The target is a DUF2019 domain-containing protein from Bacillaceae.

Target sequence: MQKDTSKLIDEFIKNAVVQGEATLEGNYKKGNNAANKLIKIIDNMKRDINLAEKMIDKLIESNEPNVKIWACSVALDIDYKFKEAEQILEHITNSPELGILSLSAEMVLENHKGEKTT

Starting nanobody, numbered sequentially along its chain: DVQLVESGGGLVNPGGSLRLSCAASGRTSSNDVMGWFRQAPGKEREFVVAILGGGRTHDAVSLEGRFTISRDNAKNTVYLQINSLRPEDTAVYYCASGRPGPGYSPEDIDGYDYWGQGTLVTVSS

In silico complex, binder last:
């Protein structure tokens, strides 16, 4: 149980790092392969909110910007630590030195803000 | 669903300028990412420029800032301004829209759900 959560955290981090590096390099096929693996982990998280909250608590403390982007996206989706997740994404959005990852963070924020403006 | 219709293509002289339009209809949102791609004869479709829902833009570095995107939300229309045209800019230009999730770049063709038919730009040699 505890070992399974830690394993999922490690897999999440691995794939988010790969995805972020591939995106910065323009290797979108490699990045999208890693993203698909992340989506499967996230589907598990959304089916088990207790697992999701445990993982998010750890993942949002990561030193890797792209790990935080992915974790914060899940946090917004399930309405867990929503304000903290917004603040993390806003910080990354306003960090142009992060290159295209700052755009990725902005797109995540826009997806959650824009549902009421159509 | 969203329908996208490009217009404004044609024959232009080198060094000239051209403005393409992409009219969007159907279920649209001002939060959609809108992008321009192009496909030259014998080449794969490549990213040109995109505009995010908040108005921030991103262009392909290789195109040296000659391509500018703008959006008029009141008209549901996106524009591509092409300056300093070169013969190698000859291509079919495609408008695209989508809401790519985390991990997708605005440069990534797979992040766009809807595509226009394309409009041809020919730069005389």
């Amino acid at each position: 149980m505890q070992k399974d959560t830690s394993k999922l955290i490690d897999e999440f981090i691995k794939n988010a790092v790969v995805q972020g590096e591939a995106t910065l390099e323009g290797n979108y096929k490699k990045g999208n392969n890693a993203a698909n693996k992340l989506i499967k982990i996230i589907d598990n998280m959304k089916r088990d909110i207790n697992l999701a909250e445990k993982m998010i608590d750890k993942l949002i403390e990561s030193n890797e910007p792209n790990v935080k982007i992915w974790a914060c996206s899940v946090a917004l989706d399930i309405d867990y630590k929503f304000k903290e997740a917004e603040q993390i994404l806003e910080h990354i959005t306003n960090s142009p030195e992060l290159g295209i990852l700052s755009l990725s963070a902005e797109m995540v924020l826009e997806n959650h803000k824009g549902e009421k403006t159509t | 669903d969203v329908q996208l219709v490009e217009s404004g293509g044609g024959l232009v002289n080198p060094g000239g300028s051209l403005r393409l339009s992409c009219a969007a209809s159907g279920r649209t949102s001002s939060n959609d990412v809108m992008g321009w791609f192009r496909q030259a004869p014998g080449k794969e479709r490549e990213f040109v420029v995109a505009i995010l829902g908040g108005g921030r833009t991103h262009d392909a570095v290789s195109l040296e800032g000659r391509f500018t995107i703008s959006r008029d939300n009141a008209k549901n229309t996106v524009y591509l301004q092409i300056n300093s045209l070169r013969p190698e800019d000859t291509a079919v230009y495609y408008c695209a829209s989508g809401r790519p999730g985390p991990g997708y770049s605005p440069e990534d063709i797979d992040g766009y759900d809807y595509w226009g038919q394309g409009t041809l730009v020919t730069v005389s040699s």

All structures and binding effects here are predictions drawn from modelled interfaces, not measurements.

Problem: After the replacement S105D in the binder's CDR3, does predicted binding go down?

Solution: Yes, it goes down. The parent's S105 rests against target Y28 and I100, whereas the mutant cannot be placed on the target with confidence. A charged aspartate is probably hard to accommodate beside these largely nonpolar side chains. The starting design remains the parent.

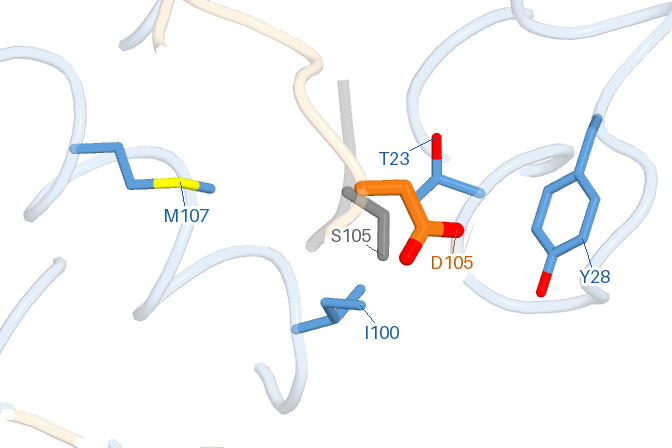
S105D near target T23, Y28, I100 and M107, with the old side chain gray, the new one orange and target residues blue. In every panel, a dashed line is a polar contact in that particular model; the description keeps to bonds found in a majority of the models.

Problem: Explain what D110W, in CDR3, does to the binder's predicted binding.

Solution: It leaves binding about the same. Binder D110 only grazes target N32, while the tryptophan lies against target Y28. Meanwhile, binder Y104 leaves target N32 and binder E107 loses its hydrogen bond to Y28. The gain and the losses may cancel, and the parent stays.

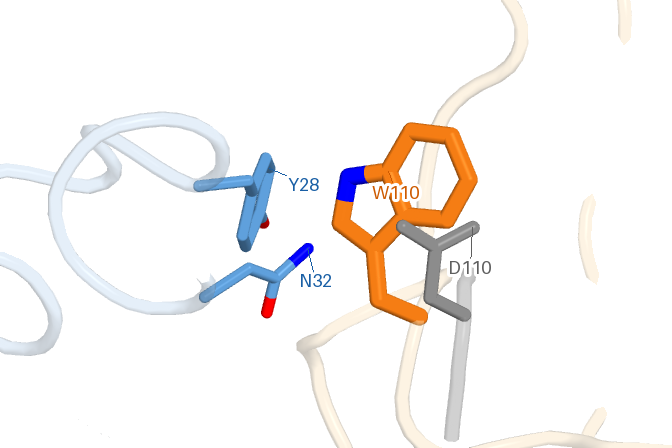
D110W with target Y28 and N32.

Problem: True or false: the CDR2 mutant G54A is predicted to bind less tightly than the parent.

Solution: False; predicted binding is roughly equal. The glycine is at the fringe of target E106 and E110, and alanine's methyl group settles against E110. There seems to be room for it, but little to gain from a small nonpolar contact with a charged residue. G54 is retained.

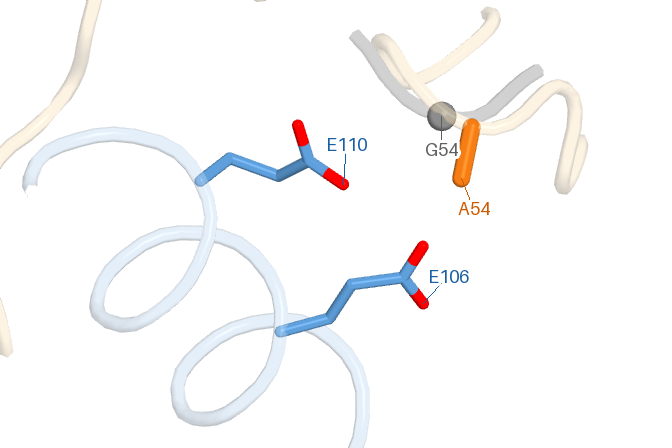
G54A with target E106 and E110.

Problem: Which better describes the CDR3 mutant P102Y/I109M: a stronger predicted binder than the parent, or a weaker one?

Solution: A far stronger one. Binder P102 touches target W70, S73 and V108. The tyrosine keeps W70, reaches I39 and I42, and hydrogen-bonds to S73 through its own backbone, which, unlike proline's, has an NH to offer. Binder M109 lies against target Y28, where the isoleucine made no lasting contact.

The pose shifts, at the cost of hydrogen bonds from binder G103 to target Q19 and binder E107 to target Y28, and of binder Y104's contact with target N32. Better coverage of hydrophobic surface plausibly outweighs these losses, although this mutant cannot divide the credit between its replacements. It becomes the parent.

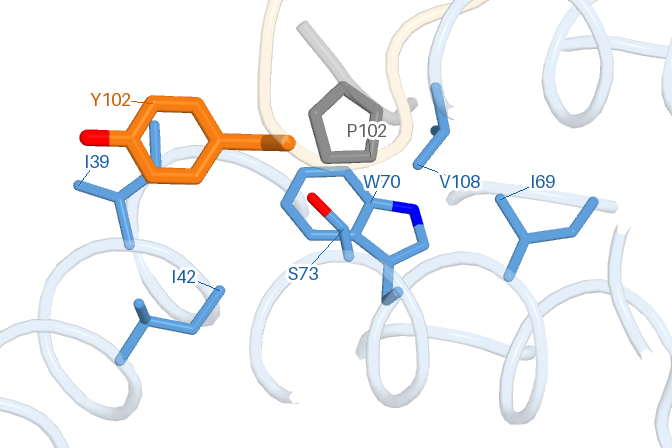
P102Y with target I39, I42, I69, W70, S73 and V108.

Problem: How would G53R, in CDR2, change the binder's modelled engagement with the target?

Solution: It weakens engagement. The backbone of binder G53 already hydrogen-bonds to target E110. Arginine preserves that bond, adds one to the E110 backbone and touches target G114. These added contacts do not explain the decline; perhaps the loop prefers glycine's flexibility. The parent is kept.

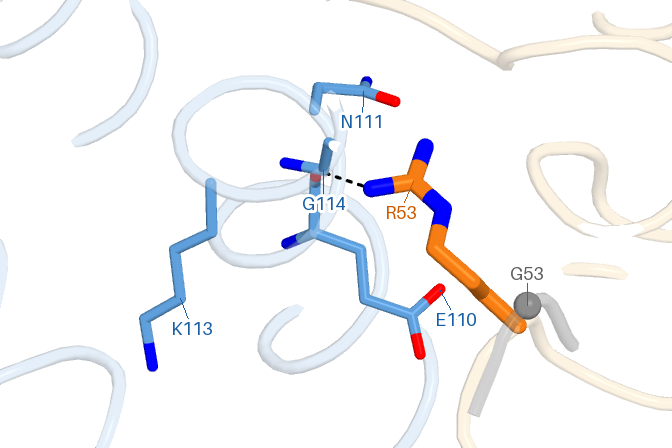
G53R with target E110, N111, K113 and G114.

Problem: With R56L/G103D, in CDR2 and CDR3 respectively, does predicted binding fall?

Solution: Yes, it falls sharply, and the model finds no reliable pose. In the parent, binder R56 forms a salt bridge with target E106, hydrogen-bonds to S102 and leans on L103. Leucine cannot supply those polar interactions. Binder G103 skims target Q19, N66, I69, W70 and S104, where aspartate would introduce both bulk and charge. Either replacement could be responsible, and neither is kept.

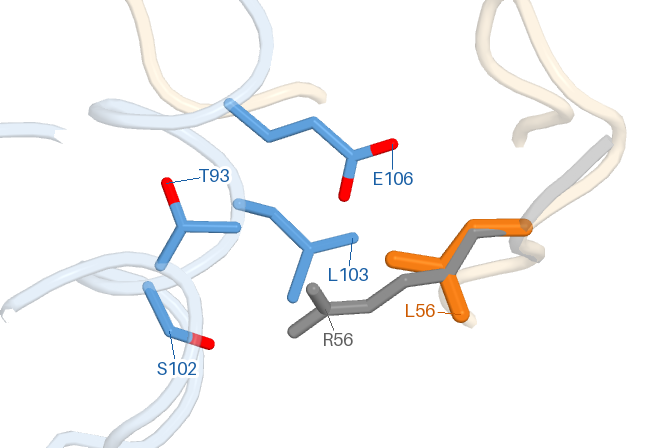
R56L with target T93, S102, L103 and E106, the mutant laid onto the parent's pose.

Problem: Explain the predicted effect of the CDR3 replacement P106R on binding.

Solution: It severely impairs binding. Binder P106 nestles against target I100, L103 and M107, and with arginine there is no trustworthy docking arrangement. A compact, nonpolar ring suits this hydrophobic patch and also restrains the loop, so a long, charged side chain probably fails on both counts. Proline stays.

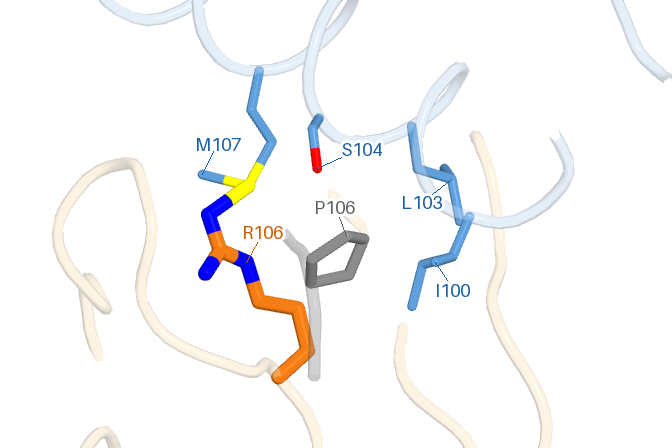
P106R with target I100, L103, S104 and M107.

Problem: True or false: G103W, in CDR3, lowers predicted affinity relative to the parent.

Solution: True, and by a wide margin. Where glycine makes only glancing contact, tryptophan presses against target A35, I39 and W70 and forms a backbone hydrogen bond to Q19. Binder E107 and D108 also pick up target Y28. However, binder Y102 loses target I42 and its bond to S73, and binder V33 loses target M107. The large ring appears to displace more valuable contacts than it creates, so the parent stands.

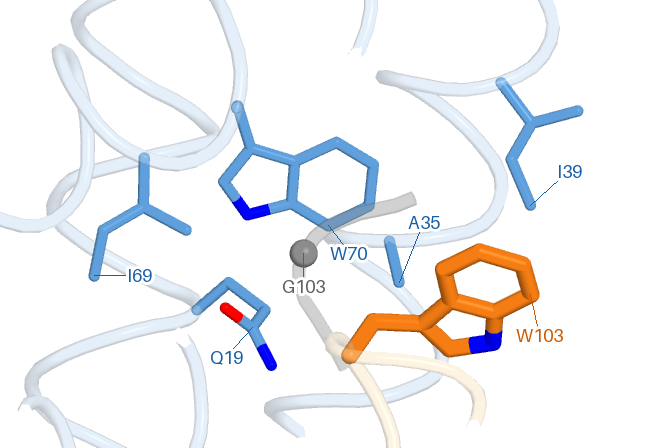
G103W with target Q19, A35, I39, I69 and W70.

Problem: Is S29I/Y104R, which alters CDR1 and CDR3, expected to be a stronger or a weaker binder than the parent?

Solution: A much weaker one. Binder S29 hydrogen-bonds to the backbone of target K116, while isoleucine, lacking a hydroxyl, holds no stable contact. Binder R104 keeps the backbone hydrogen bond to target S104 but gives up the tyrosine's packing against A35. Either loss may matter, and both replacements are dropped.

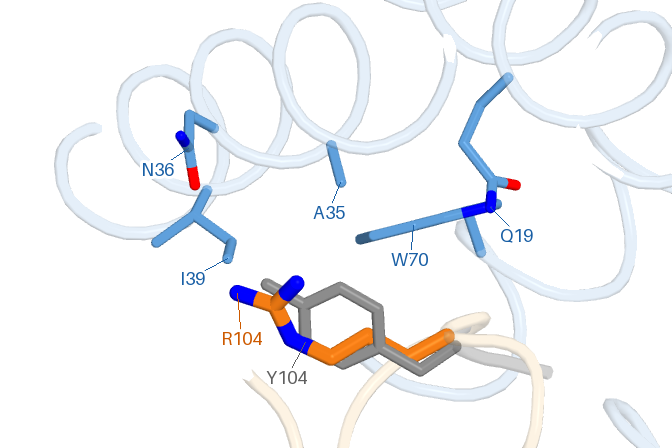
Y104R with target Q19, A35, N36, I39 and W70.

Problem: How would Y104D, in CDR3, change predicted engagement with the target?

Solution: It greatly weakens engagement. Again the backbone bond to target S104 survives and the contact with A35 disappears. Nearby, binder Y102 trades target I39 and its hydrogen bond to S73 for a bond to K46 and packing against S73 and V74. This suggests that the ring of binder Y104 both covers target surface and helps position the loop, which a charged substitute may not do. Y104 remains.

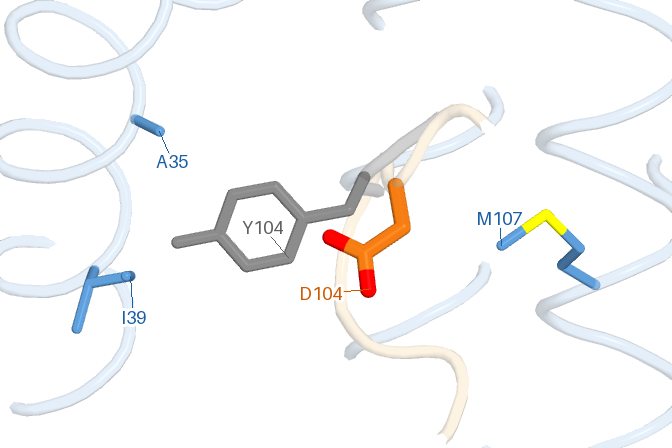
Y104D with target A35, I39 and M107.

Problem: Does predicted binding drop when the binder's CDR3 carries Y102S?

Solution: Yes, it drops steeply. Serine still touches target W70 and keeps the backbone hydrogen bond to S73, but cannot reach I39 or I42. Because binder M109 is still present, this mutant isolates the tyrosine's contribution and points to its ring, beyond the backbone bond alone, as important. The parent keeps Y102.

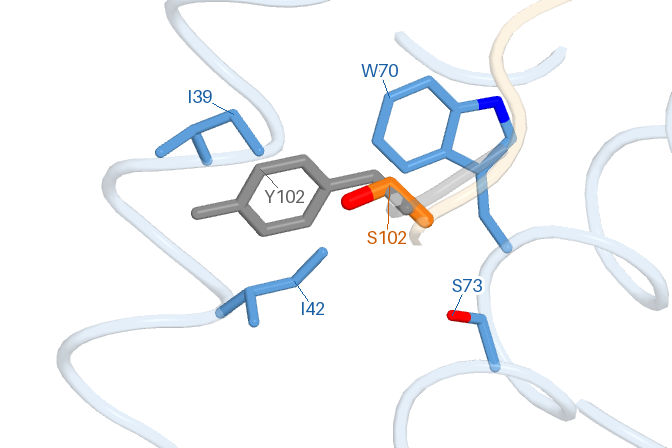
Y102S with target I39, I42, W70 and S73.

Problem: Explain what S105D does to predicted binding now that the parent carries P102Y/I109M.

Solution: It impairs binding heavily. Binder S105 still sits against target I100 in this parent, and aspartate again leaves the pose uncertain. The same direction in both backgrounds suggests that this spot tolerates a carboxylate poorly. Serine is retained.

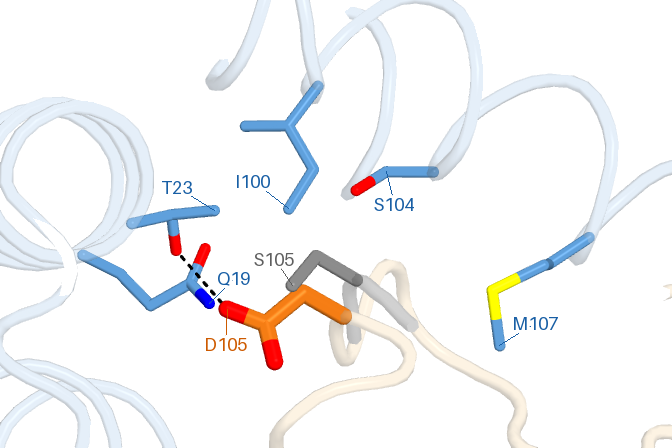
S105D with target Q19, T23, I100, S104 and M107.

Problem: True or false: the CDR2 mutant R56M is expected to hold the target less tightly than the parent.

Solution: True, far less tightly. Methionine touches target E106 but loses arginine's salt bridge to it, the hydrogen bond to S102 and the contact with L103. Binder L52 also leaves L103. New contacts from binder D108 to target T23 and binder D110 to target N32 do not compensate. Methionine is long and flexible too, so arginine's charged, hydrogen-bonding tip is probably what counts. R56 stays.

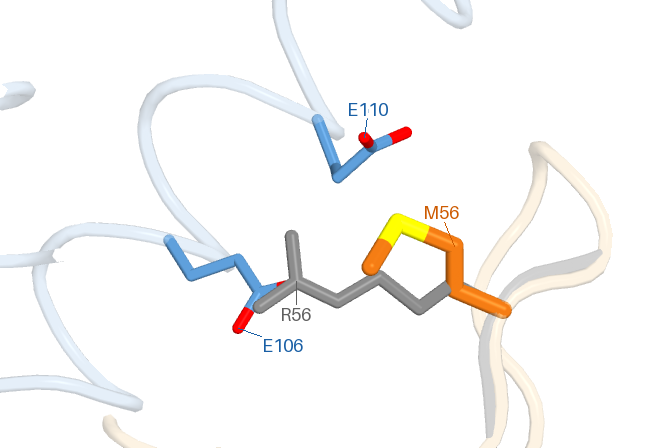
R56M with target E106 and E110, the parent laid onto the mutant's pose.

Problem: Which better describes R99N, in CDR3: stronger or weaker predicted binding than the parent?

Solution: Stronger. Binder R99 merely brushes target E110, N111, G114 and E115. Asparagine hydrogen-bonds to the backbone of target M107, rests against N111 and bonds to it through its own backbone. Binder P100 gives up its contacts with those residues, while binder E107 regains target Y28. A short amide seems to fit against this helix better than a long, loosely engaged arginine. This mutant is the new parent.

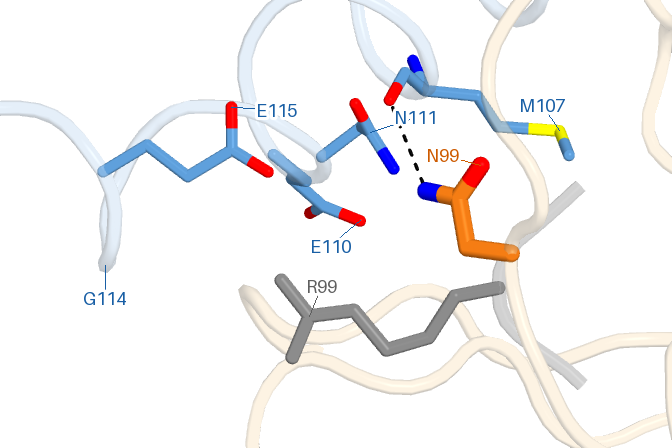
R99N with target M107, E110, N111, G114 and E115.

Problem: How would the CDR3 replacement E107R change the binder's computed engagement?

Solution: It strengthens engagement. Binder E107 hydrogen-bonds to target Y28 and touches Y28 and I100. Arginine keeps I100, lies against G26 and hydrogen-bonds to the backbones of T23 and L24. These residues sit near the end of a helix, where exposed carbonyls would favor a positively charged donor over glutamate. Binder S105 also gains a bond to target T23, and binder R56 and Y104 gain packing against target E106 and A35, respectively. E107R is carried forward.

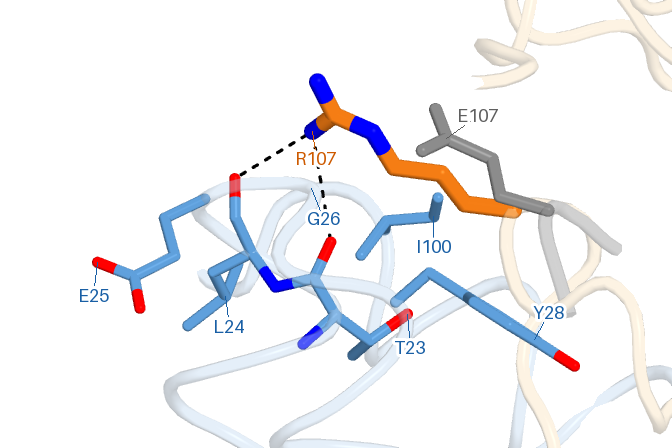
E107R with target T23, L24, E25, G26, Y28 and I100.

Problem: After T57W, in CDR2, does predicted binding decrease?

Solution: Yes, it decreases. Threonine and tryptophan alike make only faint contact with target L103, so the extra bulk buys no packing. Elsewhere, binder N99 loses target M107 and N111 to binder P100, and binder D110 gains a bond to target N32. The effect may therefore be indirect, since the local contacts do not account for it. The parent is unchanged.

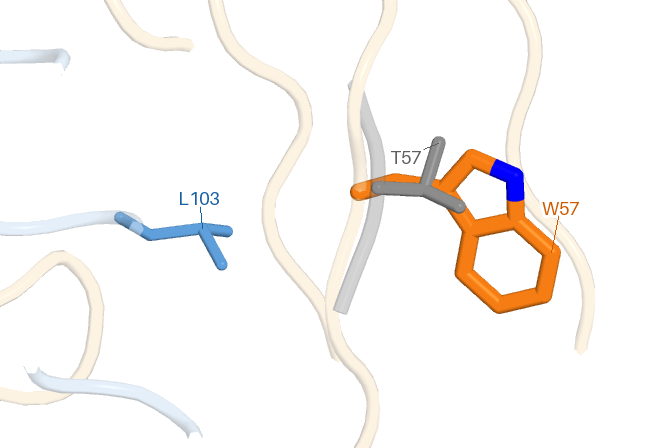
T57W with target L103.

The best design overall carries R99N/P102Y/E107R/I109M. It has a confidently modelled interface and is predicted to bind far better than the start.

Final sequence: DVQLVESGGGLVNPGGSLRLSCAASGRTSSNDVMGWFRQAPGKEREFVVAILGGGRTHDAVSLEGRFTISRDNAKNTVYLQINSLRPEDTAVYYCASGNPGYGYSPRDMDGYDYWGQGTLVTVSS

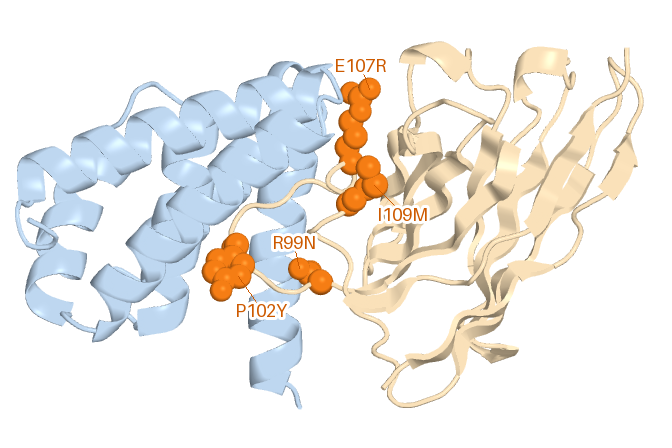
The final complex, with the target pale blue, the binder pale orange and side chains that differ from the start as orange spheres.

The predictions favor a binder that covers the target's hydrophobic patches and surrounds them with well-placed polar bonds. Binder position 102 wants a large ring such as tyrosine against target I39, I42 and W70, with Y104 nearby on target A35. Binder P106 covers target I100, L103 and M107, supported by binder V33, L52 and H58. Binder M109 lies on target Y28, though its contribution is never tested alone.

For the polar bonds, the predictions favor arginine at binder 56 for target E106 and S102, asparagine at 99 for target M107 and N111, and arginine at 107 for the backbone of target T23 and L24. Glycine suits binder 53 and 103, and small, neutral serine suits 105. They disfavor charged replacements at binder 104, 105 and 106, loss of the ring at 102 or the charge at 56, and large side chains at 53, 57 and 103, even when those add contacts.